# Editing a nanobody against a rhodanese-like protein

The target is a rhodanese-like domain-containing protein from Gammaproteobacteria: MLKSVSDLVAEARAHLRCVDAATALAEIKDNGGTIIDVRELVEVHNLAAPRSLHIPRGILEMKLPEVVSDADHPLYVHCATGGRATLAAQQLQKLGYTQVAVVTCPVARVKEEQELFGD

The starting binder is a 121-residue nanobody: QVQLVESGGRLVQTGGSLRLSCAASGDTSNIIRMGWFRQAPGKEREFVAAISLVVDSAYYADSVAGRFTISRDNAKNTVALQMNSLKPEDTAIYYCAALSLRSRYFQFDYWGQGTQVTVSS

Backbone model:
């Protein structure tokens, strides 16, 4: 019998820092961290998170170290609703990143907060 | 510090094609996105196209979708804008822009001096 995806995500989140979009962006203003959108390209084209670095989840571990080589660089991961981002953040911790947080807001809320903080 | 130099702007007739190029030099290691904006006389600067240097995905303003193509030469830190089916309303100064991973608010922080594109009737 397969484990439910919601149970898998809940188990993963027990060991991850979870924040809302407003908290993530406020922290980034102070620490210079990066917010990462792990959705598929077509989702980004349909509803962009304009200040997120887009790297689809399926290539994240192969691409992110080429861009962010500092293990202590703060990372904030989001997707559409937080499930994919939770699983991605688990893998980033295993990869050695020491400051990984999950943004659990829906992406529409992430976009709204980014537009409020943008110039 | 990053320097961007555009080239290729000129006078072309309606329906014609033109290819713009932008070369990035200096400390380019943190550049994750490059793009094109344009400004027509008396108007505000507007987004045209951008390409992610991380995953090679391209984004276009609705007004140019299907007519313009942004691409990059990975070996040279150069992006190009192929402009087809040009219209008089495409007349503008075209600016290359770059976004650094270190950019405050993830905005385009580096800008070229611009290259003039004029599309005659």
């Amino acid at each position: 019998m397969l484990k439910s995806v919601s149970d898998l995500v809940a188990e993963a989140r027990a060991h991850l820092r979870c924040v809302d979009a407003a908290t993530a962006l406020a922290e980034i203003k102070d620490n210079g961290g990066t917010i990462i959108d792990v959705r598929e390209l077509v989702e980004v084209h349909n509803l962009a998170a304009p200040r997120s670095l887009h790297i689809p989840r399926g290539i994240l571990e192969m691409k992110l170290p080429e861009v962010v080589s500092d293990a202590d660089h703060p990372l904030y991961v989001h997707c559409a609703t937080g499930g994919r981002a939770t699983l991605a953040a688990q893998q980033l911790q295993k990869l050695g990143y020491t400051q990984v947080a999950v943004v659990t807001c829906p992406v529409a809320r992430v976009k709204e907060e980014q537009e409020l903080f943008g110039d | 510090q990053v320097q961007l130099v555009e080239s290729g702007g000129r006078l072309v007739q309606t329906g014609g094609s033109l290819r713009l190029s932008c070369a990035a030099s200096g400390d380019t290691s943190n550049i994750i996105r490059m793009g094109w904006f344009r400004q027509a006389p008396g108007k505000e600067r507007e987004f045209v196209a951008a390409i992610s240097l991380v995953v090679d995905s391209a984004y276009y303003a609705d007004s140019v979708a299907g007519r313009f193509t942004i691409s990059r030469d990975n070996a040279k830190n150069t992006v190009a804008l192929q402009m087809n089916s040009l219209k008089p309303e495409d007349t503008a100064i075209y600016y290359c822009a770059a976004l650094s991973l270190r950019s405050r608010y993830f905005q385009f922080d580096y800008w070229g001096q611009g290259t003039q594109v004029t599309v005659s009737s």

The site on the target takes in a loop spanning A48 to I59, the C-terminal tail F117 to D119, the strand residue T34, and loop residues V68 and H73. Nearby helices contribute K29, L41, V44, H45, K63 and V67. Numbering runs sequentially along each chain, without an antibody numbering scheme.

All structures and binding outcomes here are computed predictions, not measurements. Each variant is made from the baseline, the best design so far, and compared with it. The first baseline is the starting nanobody, which the prediction cannot place reliably on the target.

## Variant 1: I32Y

Binder I32 in CDR1, which has no dependable contacts, becomes a larger, aromatic tyrosine. The variant comes out behind in the prediction. Its placement is also uncertain, so contacts cannot explain the difference.

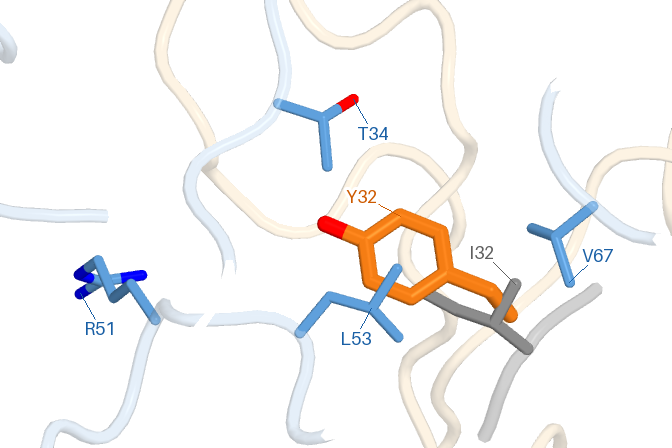
I32Y with target T34, R51, L53 and V67; in close-ups, the old side chain is gray, the new one orange and target residues blue. Dashes in these pictures mark polar contacts in a single prediction; the description keeps to bonds found in a majority of the models.

## Variant 2: F106Q

In CDR3, binder F106 gives up its ring for a polar amide, again with no established contacts beforehand. This is a poorer predicted binder. Losing hydrophobic surface may be the cause, but there is no reliable complex to check the idea against.

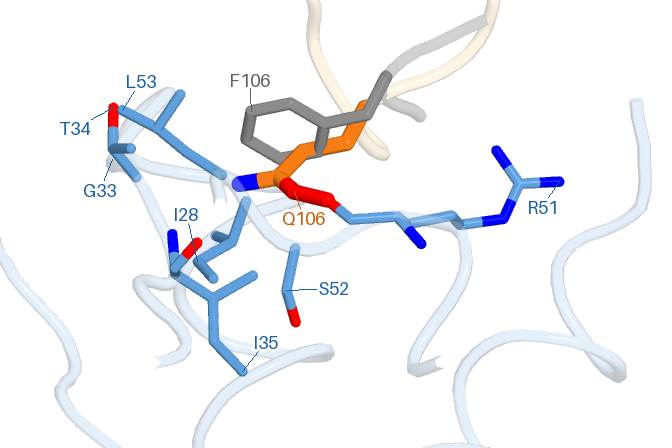
F106Q with target R51, S52 and L53.

## Variant 3: S57T

Binder S57 in CDR2, likewise without a known partner, gains a methyl group and keeps its hydroxyl. The variant is predicted to bind far more tightly and becomes the baseline.

The nanobody now has a well-defined position, with T57 resting against target L41 and hydrogen bonding to target H54. Threonine probably suits this spot because it offers both a nonpolar surface and a polar group. Its branching may also steady the loop.

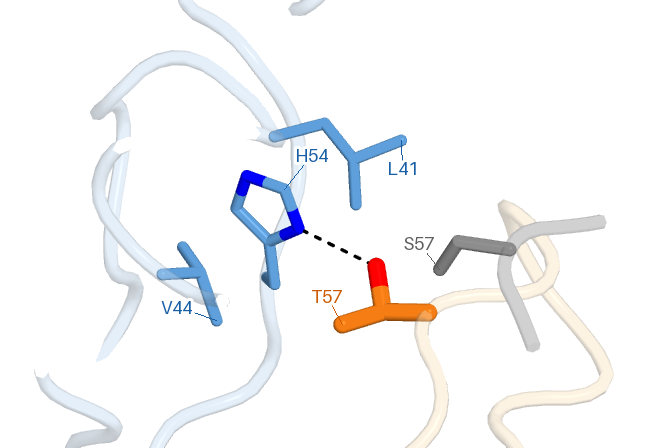
S57T with target L41, V44 and H54.

## Variant 4: Y105H

Binder Y105 in CDR3 lies against target K29 and F117 and forms a backbone hydrogen bond with target R51. Substituting histidine is expected to hurt greatly. H105 keeps the K29 contact and the hydrogen bond but no longer reaches F117. That loss may contribute, though it does not establish a need for tyrosine.

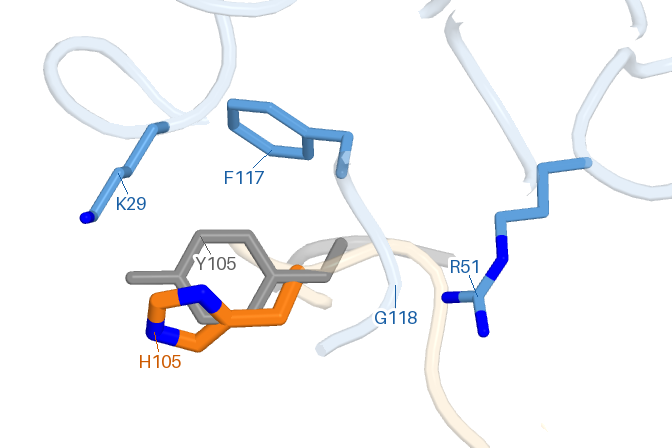
Y105H with target K29, R51 and F117.

## Variant 5: R104Y/F106W

Both edits are in CDR3, where binder R104 grazes target K29 and binder F106 covers target R51, S52 and L53. The pair is expected to be a weaker binder.

Y104 leans on K29 and hydrogen bonds to its backbone, while binder T57 adds packing against target H54. W106 meets target L25 and R51, with a backbone hydrogen bond to the latter, but leaves S52 and L53. The bigger ring may fit that stretch less well, although the two edits cannot be judged separately.

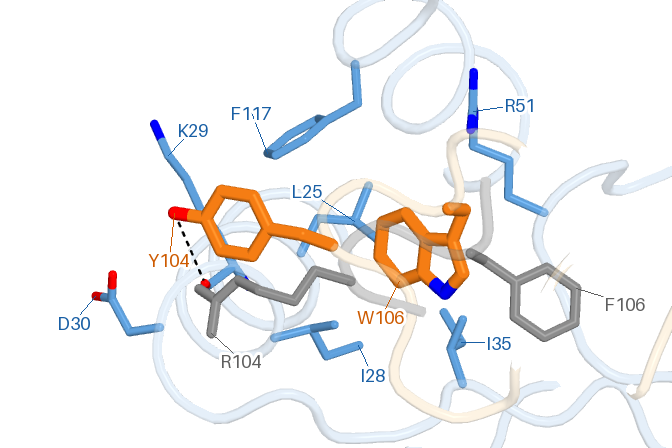
R104Y/F106W with target L25, K29 and R51.

## Variant 6: R33Q/Y59T

Binder R33 in CDR1 hydrogen bonds to the backbone of target P50 and S52, and binder Y59 in CDR2 sits against target V44 and A48. With both shortened, the variant falls far behind in the prediction and has no dependable placement. Glutamine lacks arginine's reach and charge, and threonine offers much less surface than tyrosine. Either change could be responsible.

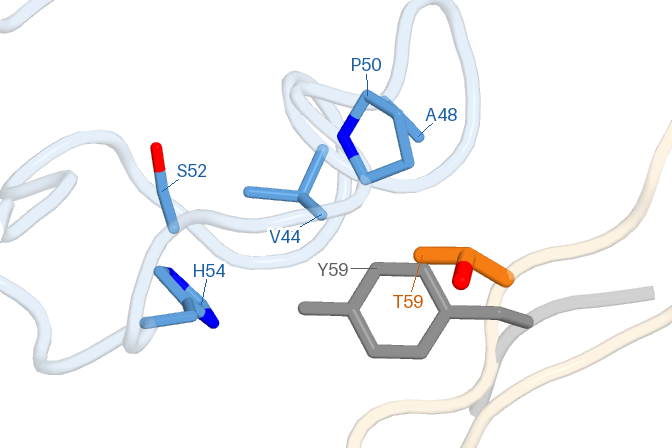
Y59T with target V44 and A48.

## Variant 7: Y59L/F106N

Here leucine replaces the binder ring beside target V44 and A48, and asparagine replaces the one over target R51 to L53. The result is a much poorer predicted binder, whose position becomes uncertain. Removing broad aromatic surfaces from two loops probably costs packing, but how the cost divides is unknown.

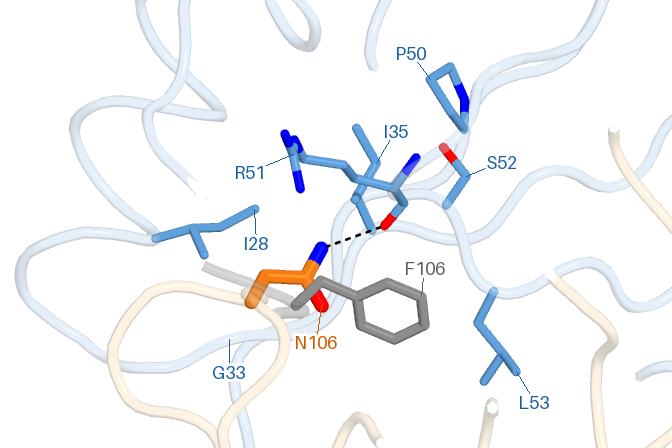
F106N with target R51, S52 and L53.

## Variant 8: Y105K

Lysine takes the place of binder Y105, the neighbor of target K29, R51 and F117. Predicted binding is far weaker, and the model no longer settles on a complex. A likely reason is that the edit brings positive charge to an area where K29 and R51 already supply it.

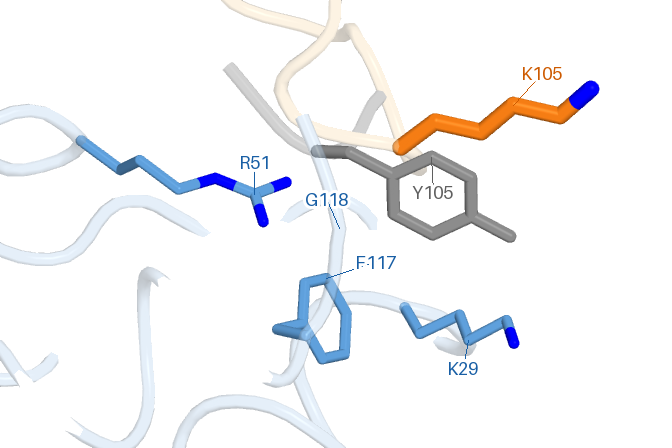
Y105K with target K29, R51 and F117.

## Variant 9: V54W

Binder V54 in CDR2 nestles among target L53, I55, K63 and V67. Tryptophan here is expected to hurt severely, and it leaves the nanobody without a reliable position. This largely hydrophobic patch appears to have room for a compact side chain but not for a double ring.

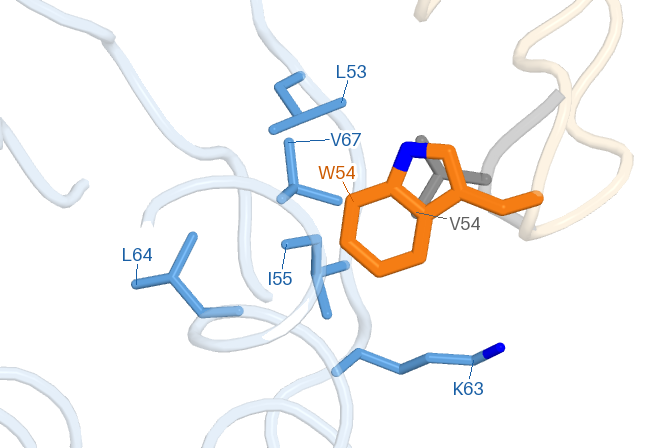
V54W with target L53, I55, K63 and V67.

## Variant 10: Y59L/Y105I

Two binder tyrosines become aliphatic: Y59, beside target V44 and A48, and Y105, beside target K29, R51 and F117. The variant comes out far behind in the prediction, with no trustworthy contacts. Keeping these positions hydrophobic is apparently not enough. Y59L is shared with variant 7, which casts suspicion on it without isolating its effect.

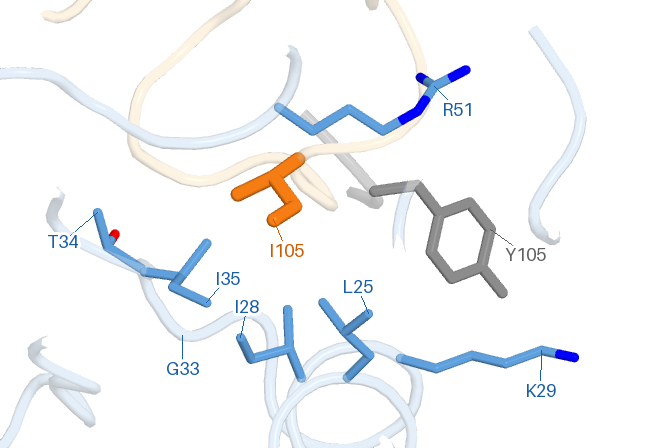
Y105I with target K29 and R51.

## Variant 11: L101N

Binder L101 in CDR3 touches target V67 and V68, and asparagine is a polar replacement of similar size. The variant is expected to be a much weaker binder, and its placement is unresolved. Valine side chains offer an amide no hydrogen bonding partners, so the edit probably sacrifices hydrophobic contact for nothing in return.

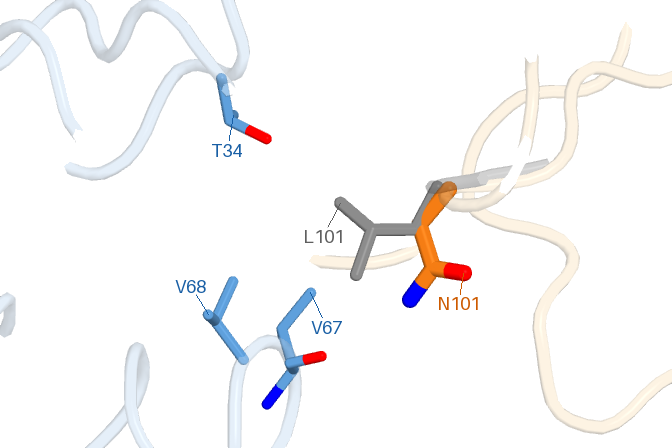
L101N, laid onto the baseline's pose, with target T34, V67 and V68.

## Variant 12: A58G

Binder A58 in CDR2 only brushes target H45, and glycine removes its methyl group. This edit is expected to hurt badly.

G58 has no consistent contact, and the changes spread: binder R33 loses its hydrogen bond to the target P50 backbone, and binder V54 loses touch with target L53 and K63. Glycine's flexibility may loosen CDR2, which would explain why a peripheral residue matters so much.

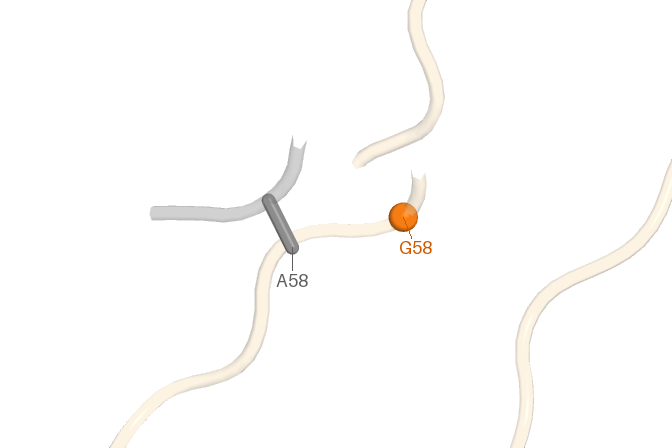
A58G, with no target residue close enough to be drawn.

## Variant 13: R33K/Y105E

Lysine replaces binder R33, which bonds to the backbone of target P50 and S52. Glutamate replaces binder Y105, next to target K29, R51 and F117. Together they are predicted to bind far more weakly, and no stable placement emerges. Lysine keeps the charge but lacks arginine's fan of hydrogen bond donors. That may matter, but this pair cannot show which edit is at fault.

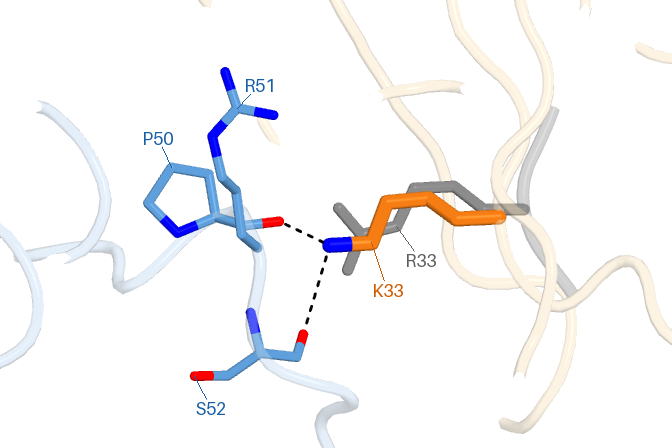
R33K with target P50, R51 and S52.

## Variant 14: L101F

Binder L101, against target V67 and V68, now becomes a larger hydrophobic residue. The variant is a far poorer predicted binder. F101 retains both valines and reaches target H73, but binder V54 loses its contact with target K63. The ring may nudge the neighboring loop out of place. With variant 11, this suggests that both size and polarity matter here.

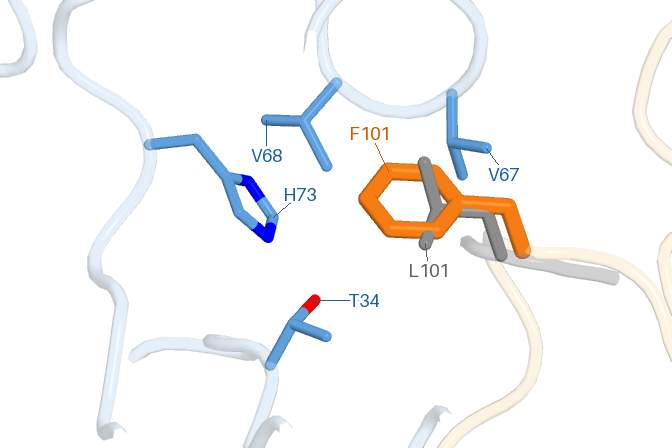
L101F with target V67, V68 and H73.

## Variant 15: A58T/Q107R

Both original residues make only glancing contact, binder A58 with target H45 and binder Q107 in CDR3 with target G118 and D119. The variant comes out ahead in the prediction, and both edits enter the baseline.

T58 still just skims H45. R107 lies against the acidic D119, although it also approaches the like charge of target R51. Better contact with the tail or a firmer CDR2 could explain the gain, and neither edit can be credited alone.

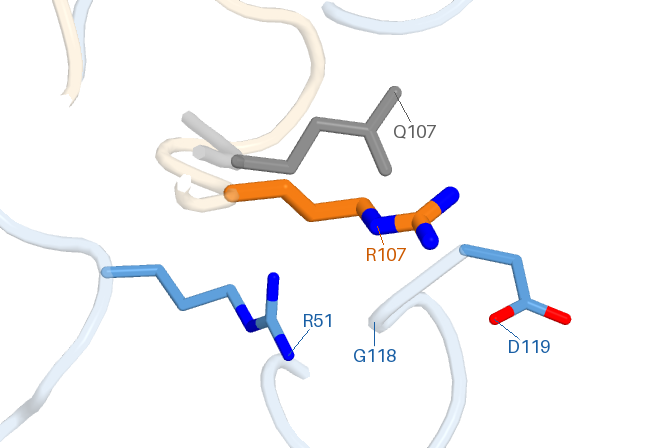
Q107R with target R51, G118 and D119.

## Variant 16: F106Q

The edit from variant 2 returns in a baseline where binder F106 rests on target R51, S52 and L53. Once more, the variant is predicted to bind more weakly. Q106 touches target I28 and R51 and makes a backbone hydrogen bond with R51, but gives up S52 and L53. Tryptophan left the same residues in variant 5, suggesting that phenylalanine fits this stretch particularly well.

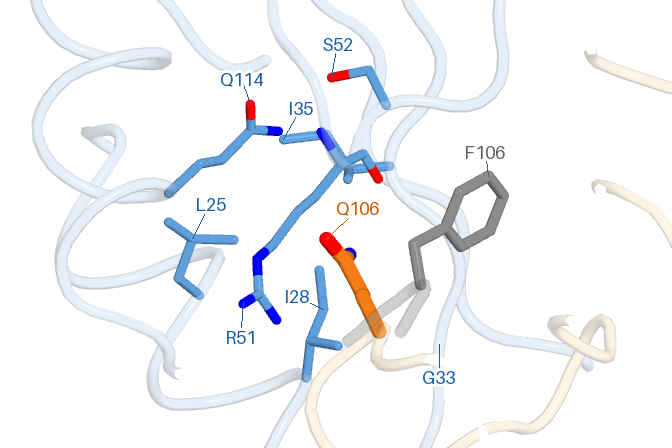
F106Q with target I28, R51 and S52.

## Variant 17: Y105E

In the current baseline, binder Y105 touches target K29 and D119 and has its backbone hydrogen bond with target R51. Glutamate, introduced alone this time, is expected to help, and the variant becomes the baseline.

E105 keeps only the K29 contact, and binder R107 leaves D119. Meanwhile the binder's framework engages the target's tail: F37 meets D119, R45 forms a salt bridge with D119, and F47 meets F117. Negative charge plausibly suits the neighborhood of K29 and R51, although E105 forms no salt bridge itself. Removing the ring may also free the tail to reach the framework.

The contrast with variant 13 points toward R33K as the problem there, but the baseline has changed too.

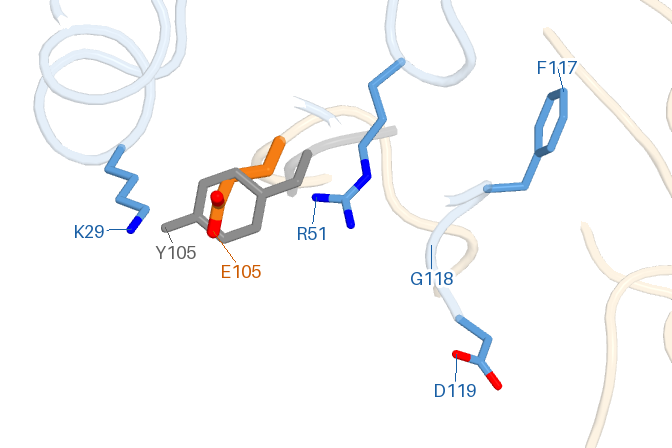
Y105E with target K29, R51, F117 and D119.

## Variant 18: R33H

Histidine replaces binder R33, the hydrogen bond donor to the backbone of target P50 and S52. The variant is expected to be a weaker binder. H33 makes no lasting contact, probably because it is too short to reach those backbone groups. This single edit supports the role for arginine that the paired edits only suggested.

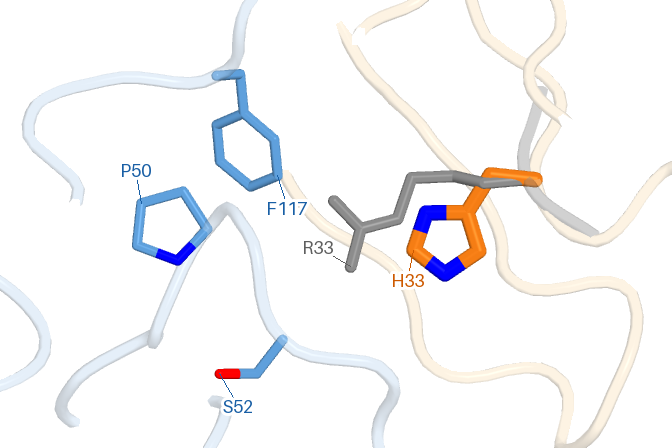
R33H with target P50, S52 and F117.

## Variant 19: E105D/R107Y

Binder E105, against target K29, is shortened to aspartate. Binder R107, which touches target G118 and the like-charged R51, becomes tyrosine. The pair comes out far behind in the prediction.

D105 trades the K29 contact for a backbone hydrogen bond with R51. Y107 contacts R51, G118 and D119 and bonds to the D119 backbone, while binder R104 bonds to the target D30 backbone. However, binder F37, R45 and F47 all lose their hold on the tail. That loss probably outweighs the new bonds and the relief of charge repulsion, though the edits' separate roles are unknown.

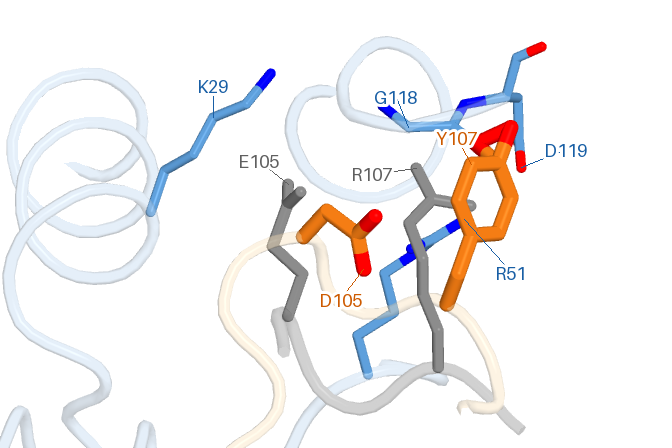
E105D/R107Y with target K29, R51, G118 and D119.

## The final design

The best design is variant 17, carrying S57T/A58T/Y105E/Q107R. It has a confidently modelled interface and is a far better predicted binder than the start.

Its sequence is: QVQLVESGGRLVQTGGSLRLSCAASGDTSNIIRMGWFRQAPGKEREFVAAISLVVDTTYYADSVAGRFTISRDNAKNTVALQMNSLKPEDTAIYYCAALSLRSREFRFDYWGQGTQVTVSS

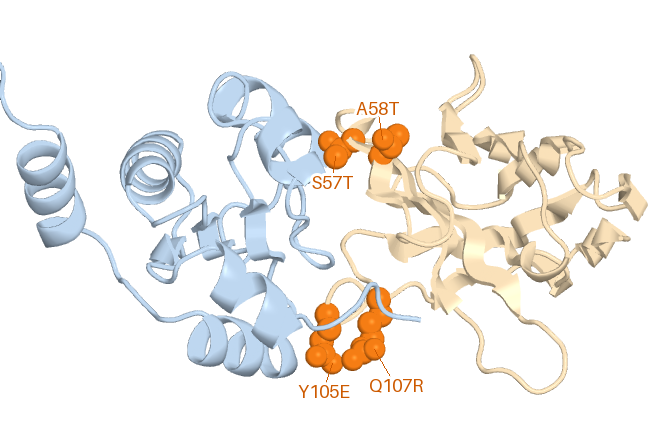
The whole final complex, with the target pale blue, the binder pale orange and side chains that differ from the start as orange spheres.

## What this target wants from a binder

Along the target's central loop, the predictions favor threonine at binder position 57, beside L41 and H54, and arginine at 33, reaching the P50 and S52 backbone. They favor phenylalanine at 106, over target R51 to L53. Binder Y59, against target V44, A48 and F117, also seems worth keeping, although it is only ever changed in pairs.

Hydrophobic contacts appear to need a close fit. The predictions prefer valine at binder 54, among target L53, I55, K63 and V67, and leucine at 101, which ends up against target T34, V68 and H73.

Near target K29, glutamate at binder 105 is favored in the background containing T58 and R107. It comes with framework contacts to the target's tail, which binder F37, R45, F47 and W111 hold alongside F108 in CDR3.

The predictions argue against bulky rings at binder positions 54 and 101, a polar amide at 101 or 106, glycine at 58, histidine at 33, and lysine or histidine at 105. They also caution against accepting new local contacts at the cost of established ones elsewhere in the interface.